A nanobody against a Patescibacteria dUTP diphosphatase

The target was dUTP diphosphatase from the Patescibacteria group: MHVDIRRIDTELSLPEYKTEGAVAMDCAARVDTVIPARGIAYVPLNIGVKPPKGYTVIMAARSSLHKKGLLLPNAIGIFDEDFSGDDDEYHAVVYNFTDAEVTVARGDRITQIIVLPFDRVTWNEVATHGVATRGGFGSTGV

The starting binder was a nanobody (VHH): QVQLVESGGGLVQVGGSLRLSCVVSGSNFGNSFVGWYRQAPGKRREMVADISNSGKPYYAGSVKGRFTISRDNAKKTSYLQMNNVKPEDTGVYYCRLIGPSTYWGQGTQVTVSS

Co-folded model of the target and the binder:
Amino acid sequence: MHVDIRRIDTELSLPEYKTEGAVAMDCAARVDTVIPARGIAYVPLNIGVKPPKGYTVIMAARSSLHKKGLLLPNAIGIFDEDFSGDDDEYHAVVYNFTDAEVTVARGDRITQIIVLPFDRVTWNEVATHGVATRGGFGSTGV
Amino acid sequence: QVQLVESGGGLVQVGGSLRLSCVVSGSNFGNSFVGWYRQAPGKRREMVADISNSGKPYYAGSVKGRFTISRDNAKKTSYLQMNNVKPEDTGVYYCRLIGPSTYWGQGTQVTVSS
């Protein structure tokens, strides 16, 4: 499917699938960013994505991020369908779990994204999910 | 509460210089990126420059070599030095703080006259 994407810095490549079986695409840091020892920083990722209606973007760490002494303190990013304005650049929040300063260089691939469908829900509240033993909920015993 | 106040806008002759300031209050300025954006009449807002928490700048191609972004963490202030200005530099210039949340200033008008 086709998905609209905007770059801030057009000298950096668009995210791409690296293999035919890849399910996610790597995101690269736009600018050198210093992560203080035992601290956090926000790394700009150069892109804004406008998924089709009914789709979201999920961001996760690349499997190698821990080798830099970094992790995502929020675990994953879940991007709302409407986080796609011209001022909305994706950022990775990163935590440095080492005692030394870490620099993420421009072009370093630190996260990955996947575009996934989702359903919005409305709740139908029930007392149980149980079988007909309750008789009074969800039962049409007539 | 976070506030950003831009200043230093005004009229400037083609080829001239102008320095914009953005003073930030109510935040941990030193951990944030600071960006400068501009909006010309009838156009969408565009990034001009930003500067990382370590002072590493990035510039849009249209201003590279002419504009310099800087920051003073002690004063919680970012500066945008505009040199050799052109008519296309006319617009409202906004300061942006990027961190746990994104904050915008009110903007300051820059008008380049021939």
């Amino acid at each position: 499917m086709h998905v609209d994407i905007r770059r801030i810095d057009t000298e950096l490549s668009l995210p791409e699938y690296k293999t035919e079986g890849a399910v996610a695409m790597d995101c690269a840091a736009r600018v050198d960013t210093v992560i203080p020892a035992r601290g956090i920083a926000y790394v700009p990722l150069n892109i804004g994505v406008k998924p089709p209606k009914g789709y979201t973007v999920i961001m996760a760490a690349r499997s190698s991020l821990h080798k830099k002494g970094l992790l995502l303190p929020n675990a994953i990013g879940i991007f709302d369908e409407d986080f796609s304005g011209d001022d909305d650049e994706y950022h990775a929040v990163v935590y440095n779990f080492t005692d030394a300063e870490v620099t993420v260089a421009r072009g370093d691939r630190i996260t990955q994204i996947i575009v996934l469908p989702f359903d919005r829900v409305t709740w139908n509240e029930v007392a149980t999910h149980g079988v007909a033993t309750r008789g009074g909920f969800g039962s049409t015993g007539v | 509460q976070v506030q950003l106040v831009e200043s230093g806008g005004g009229l400037v002759q083609v080829g001239g210089s102008l320095r914009l300031s953005c003073v930030v209050s109510g935040s941990n300025f030193g951990n944030s990126f600071v960006g400068w954006y501009r909006q010309a009449p009838g156009k969408r807002r565009e990034m001009v420059a930003d500067i990382s928490n370590s002072g590493k700048p990035y510039y849009a191609g249209s201003v590279k070599g002419r504009f310099t972004i800087s920051r003073d963490n002690a004063k919680k202030t970012s500066y945008l030095q505009m040199n050799n200005v052109k008519p296309e530099d006319t617009g409202v210039y906004y300061c942006r703080l990027i961190g746990p949340s994104t904050y915008w200033g009110q903007g300051t008008q820059v008008t380049v006259s021939s």

The site combined strand residues of the target (T33, V34, I40, A41, Y42, P44 and H91) with loop residues (I8, D9, R30, V31, D32, D86, D87 and E89). It thus offered aliphatic and aromatic surface alongside charged groups, most of them acidic. Residues are numbered sequentially along each chain, without an antibody numbering scheme.

All structures were computer models, and every effect on binding was predicted from them rather than measured. The starting nanobody could not be placed on the target with confidence. Each candidate was made from the best design so far and compared with it.

1. As a result of G99S, in the binder's CDR3, predicted affinity decreased. Serine adds a hydroxyl side chain and allows fewer backbone conformations than glycine. Neither version had a dependable pose, however, so no contact could account for the loss. The starting design was retained.

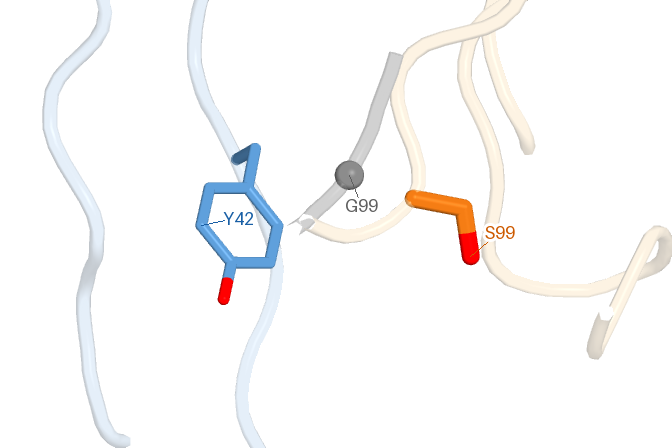
G99S near target Y42, with the old side chain in gray, the new one in orange and target residues in blue. Here and below, any dashes link polar atoms that lie close in one sampled model; the discussion ignores those that don't recur across predictions.

2. With Y58N, in CDR2, the computed affinity of the binder for the target fell. A large aromatic side chain gave way to a short amide. The binder's position was uncertain both before and after, which left the cause open, and Y58 stayed.

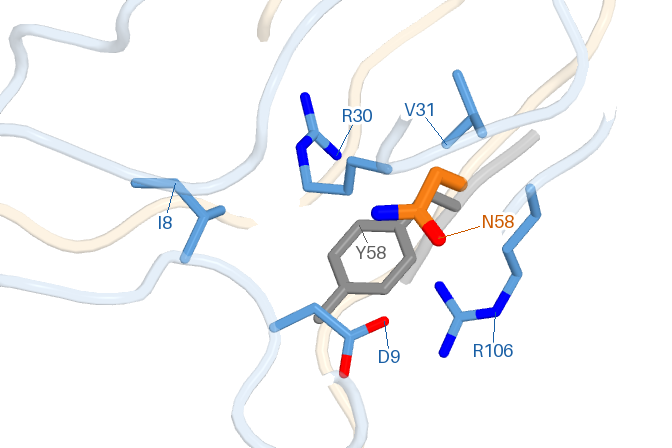
Y58N with target I8, D9, R30, V31 and R106.

3. For the K56S candidate, altered in CDR2, the predicted verdict was an improved binder. Where the lysine version had no settled position, this one adopted a credible pose, with S56 resting against target D32. Charge alone would have suggested lysine beside an aspartate, so the short side chain may simply have let the loop approach more closely. K56S was carried forward.

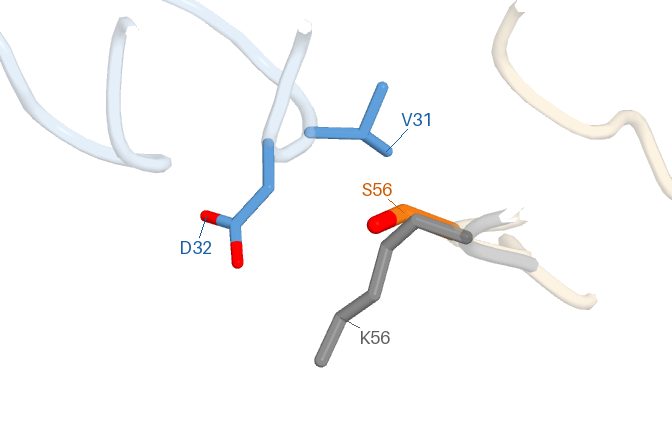
K56S beside target V31 and D32.

4. According to the prediction, the Y58K candidate bound the target far more weakly than the best design so far. In the pose now available, binder Y58 lay against target I8 and D9 and formed a hydrogen bond to the I8 backbone. With lysine, the binder could no longer be placed reliably. A positive charge near D9 apparently could not replace the flat ring and its hydroxyl, and the swap was dropped.

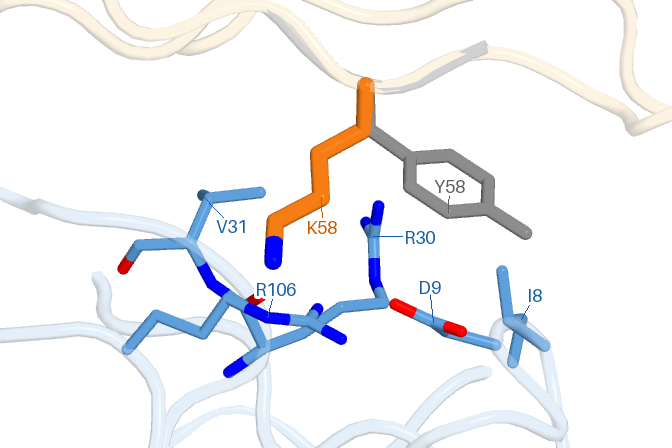
Y58K laid onto the earlier design's pose, among target I8, D9, R30, V31 and R106.

5. As a result of G99S, now tried alongside S56, modelled affinity held about level. Binder G99 had only grazed target Y42, whereas serine packed against it. The added contact brought no evident benefit, a reminder that touching more surface need not improve an interface. Glycine remained in the best design so far.

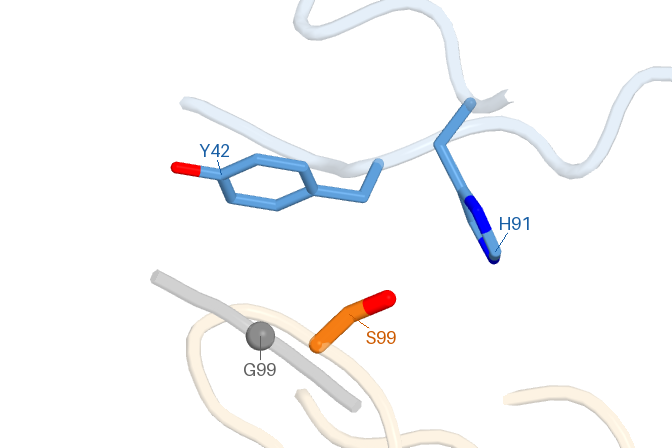
G99S with target Y42 and H91.

6. With R96Q, in CDR3, the binder's predicted affinity fell steeply. R96 had leaned on target D87 and donated a hydrogen bond to its backbone, while the glutamine candidate had no trustworthy pose. Glutamine can also donate hydrogen bonds, but it is shorter and neutral. Reach, positive charge or both probably mattered at this acidic loop, and R96 was kept.

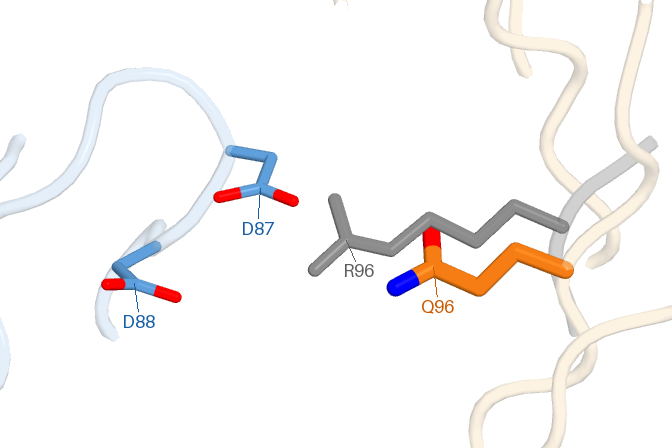
R96Q near target D87 and D88.

7. For the S52T candidate, altered in CDR2, the computed verdict was a severely impaired binder. S52 had been hydrogen-bonded to the backbone of target D32. Threonine preserved the hydroxyl group, yet the pose became uncertain. Its extra methyl may have crowded the target backbone or turned the hydroxyl away, so that even this conservative swap was costly. Serine stayed.

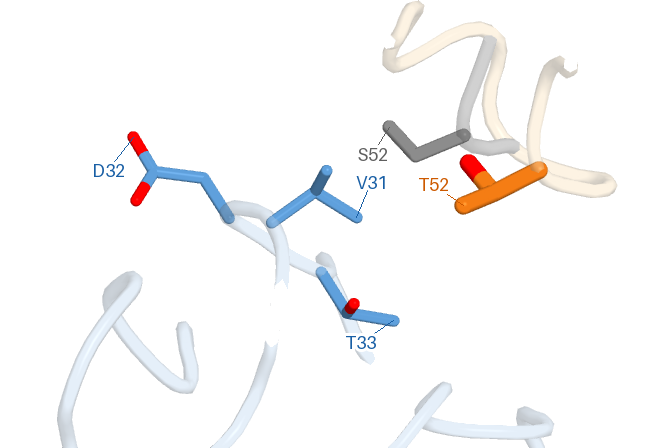
S52T beside target V31, D32 and T33.

8. According to the prediction, the P100I candidate bound about as well as the best design so far. P100, in CDR3, had rested on target Y42. Isoleucine maintained that packing and added a hydrogen bond from its own backbone to Y42. Any gain may have been offset by the loss of proline's rigidity, and the swap was not adopted.

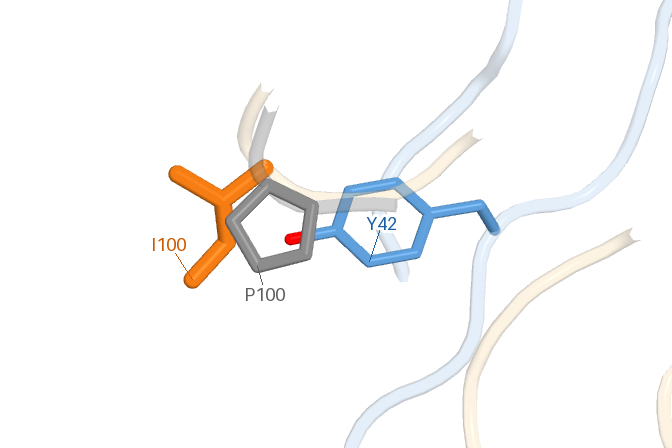
P100I next to target Y42.

9. As a result of N53R, in CDR2, expected affinity decreased sharply. N53 had formed a hydrogen bond to the backbone of target V34, and with arginine no convincing pose emerged. A compact amide seems to have suited the short distance to this strand, where a long, charged side chain would be hard to accommodate. N53 was retained.

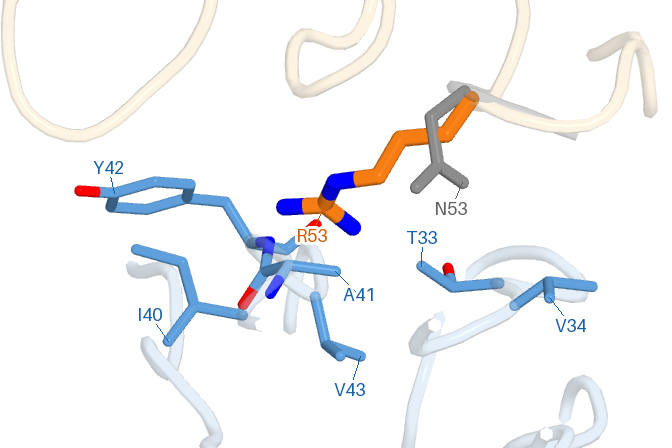
N53R laid onto the earlier design's pose, with target T33, V34 and I40 through V43.

10. With D50E, in CDR2, the modelled affinity for the target fell. Binder D50 had made a salt bridge with target R30 while lying close to the like charge of target E89. Glutamate carried the same charge, but the binder lost its well-defined placement. The extra methylene may have upset the carboxylate's position between an attractive and a repulsive neighbour. Aspartate stayed.

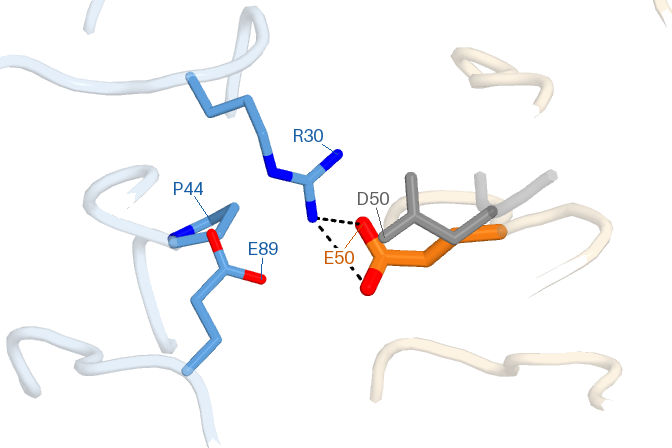
D50E with target R30, P44 and E89.

11. For the S54A candidate, altered in CDR2, the predicted verdict was a greatly improved binder. Serine had touched target V34, whereas alanine nestled against D32, T33 and V34. Elsewhere, binder N53 gained packing on V34, and binder N31 gained a hydrogen bond to the backbone of target I40. Removing a hydroxyl that is costly to bury plausibly let the loop sit more snugly. S54A was carried forward with K56S.

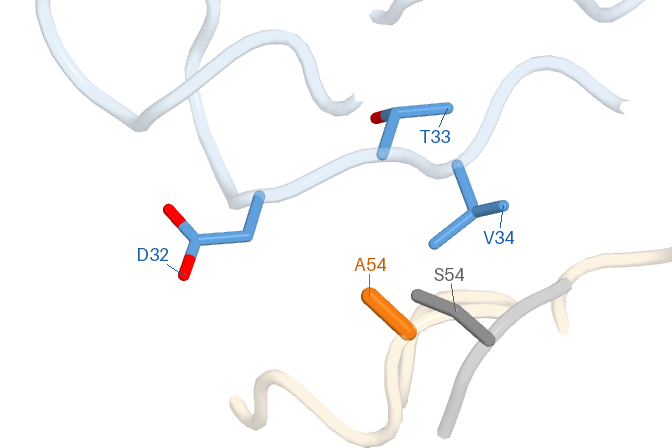
S54A beside target D32, T33 and V34.

12. According to the prediction, the F33I/G99S candidate bound better than the best design so far. In CDR1, F33 had covered target V31, T33 and P44, while the smaller isoleucine met only P44. Position 99 just brushed target Y42 both before and after. Binder N31 gave up its hydrogen bond to target I40, but packed against A41 and Y42 and formed a backbone-to-backbone hydrogen bond with Y42. Less bulk at position 33 may have allowed CDR1 to settle along that strand. G99S had not helped in earlier backgrounds, but F33I was never tried alone, so the gain belonged to the pair. Both swaps were kept.

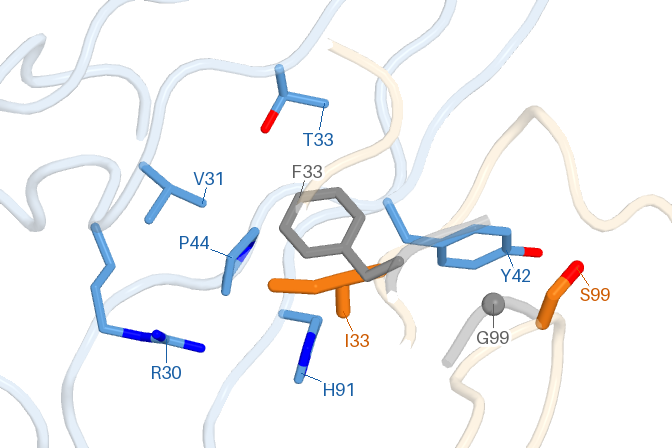
F33I/G99S with target R30, V31, T33, Y42, P44 and H91.

13. As a result of A54Q, computed affinity decreased greatly. Glutamine still reached target V34 but lost alanine's contacts with D32 and T33. Since alanine had also outperformed serine, this spot appeared to favor a side chain that was both small and nonpolar. A54 remained.

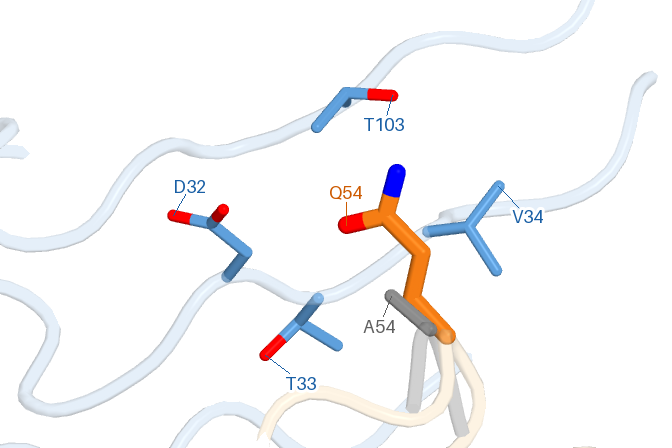
A54Q near target D32, T33, V34 and T103.

14. With N31Y, in CDR1, the binder's predicted affinity fell. The backbone-to-backbone hydrogen bond with target Y42 survived, as did packing on that residue, but the side chain exchanged its contact with A41 for one with I40. The larger ring presumably fitted the strand less well than asparagine, although the contacts alone did not show why. N31 was kept.

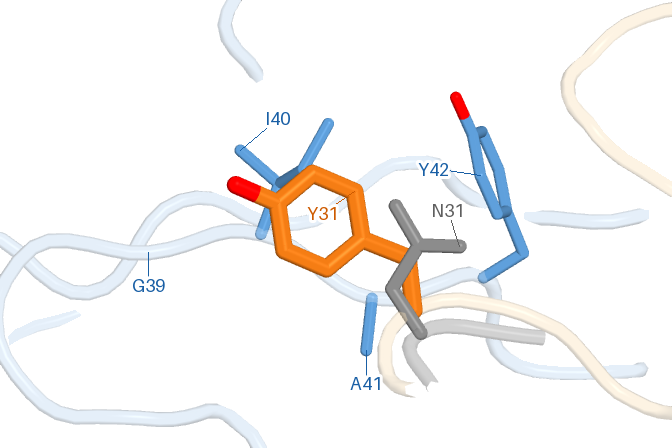
N31Y along target G39, I40, A41 and Y42.

15. For the I98Y candidate, altered in CDR3, the modelled verdict was an improved binder. Isoleucine had lain against target H91, and tyrosine held that contact while extending to Y42. A broad aromatic side chain was probably better able to span the target's histidine and tyrosine rings than a compact aliphatic one. I98Y was carried forward.

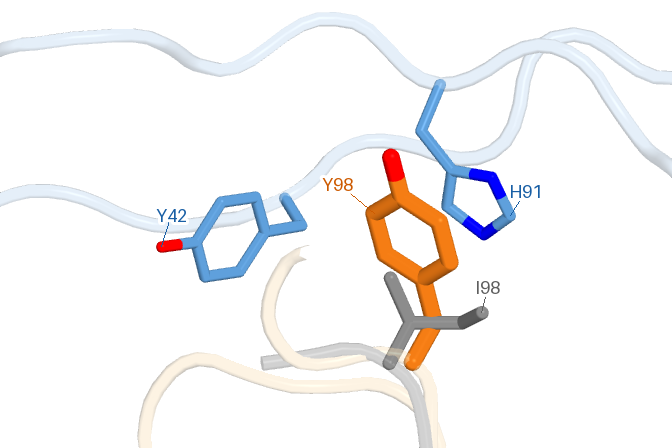
I98Y with target Y42 and H91.

16. According to the prediction, the Y58H/S99I candidate bound less well than the best design so far. Histidine at 58 still packed against target I8 and D9 but lacked tyrosine's hydrogen bond to the I8 backbone. Isoleucine at 99 made no lasting contact, where serine had skimmed target Y42. The missing hydrogen bond was a plausible cause, in keeping with the other replacements of Y58, but the effects of the two swaps were not separated. Neither was adopted.

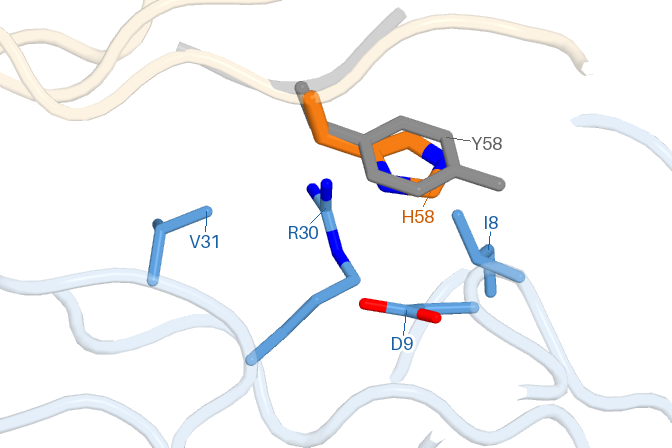
Y58H among target I8, D9, R30 and V31.

The best design overall was candidate 15, which carried F33I/S54A/K56S/I98Y/G99S. It had a confidently modelled interface and was predicted to bind far better than the starting nanobody.

Its sequence was: QVQLVESGGGLVQVGGSLRLSCVVSGSNFGNSIVGWYRQAPGKRREMVADISNAGSPYYAGSVKGRFTISRDNAKKTSYLQMNNVKPEDTGVYYCRLYSPSTYWGQGTQVTVSS

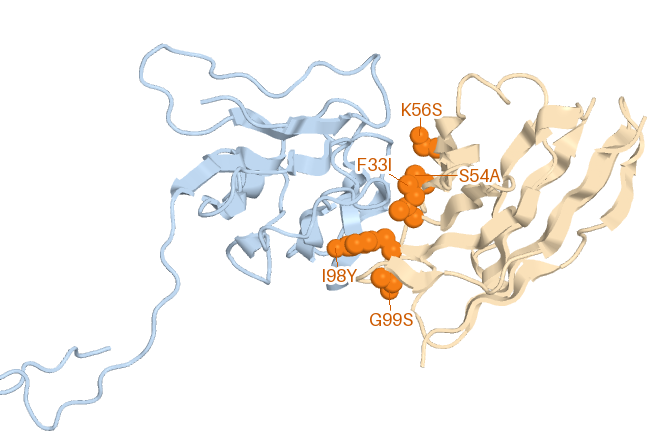
The whole final complex, with the target in pale blue, the binder in pale orange and the side chains that differ from the start as orange spheres.

For this target, the predictions favored a CDR2 with compact side chains fitted closely to target V31 through V34. In the final model, binder S52 and S56 formed hydrogen bonds to the D32 backbone, N53 did so to the V34 backbone, and A54 supplied a small nonpolar surface. Flanking them, the preferred residues were aspartate at 50, paired with target R30, and tyrosine at 58, which combined packing on target I8 and D9 with a hydrogen bond to the I8 backbone.

Around target Y42, the models favored asparagine over tyrosine at binder position 31, and an aromatic ring at 98 that also reached H91. I33, against target P44, was favored in combination with S99. Position 99 itself made little contact, and position 100 accepted proline or isoleucine. The target's acidic loop called for arginine at binder position 96. Framework R44 and R45 also formed salt bridges there, with D86 and D87 respectively, while framework W104 rested on D87 and M47 on target I8, although none of these framework residues was varied.

The predictions argued against added bulk in the close-fitting parts of CDR2, even a methylene at 50 or a methyl at 52, and against long side chains at 53, 54 and 56. They also disfavored a polar group at 54 and the replacement of Y58 or R96, whose side chains reached the target's backbone.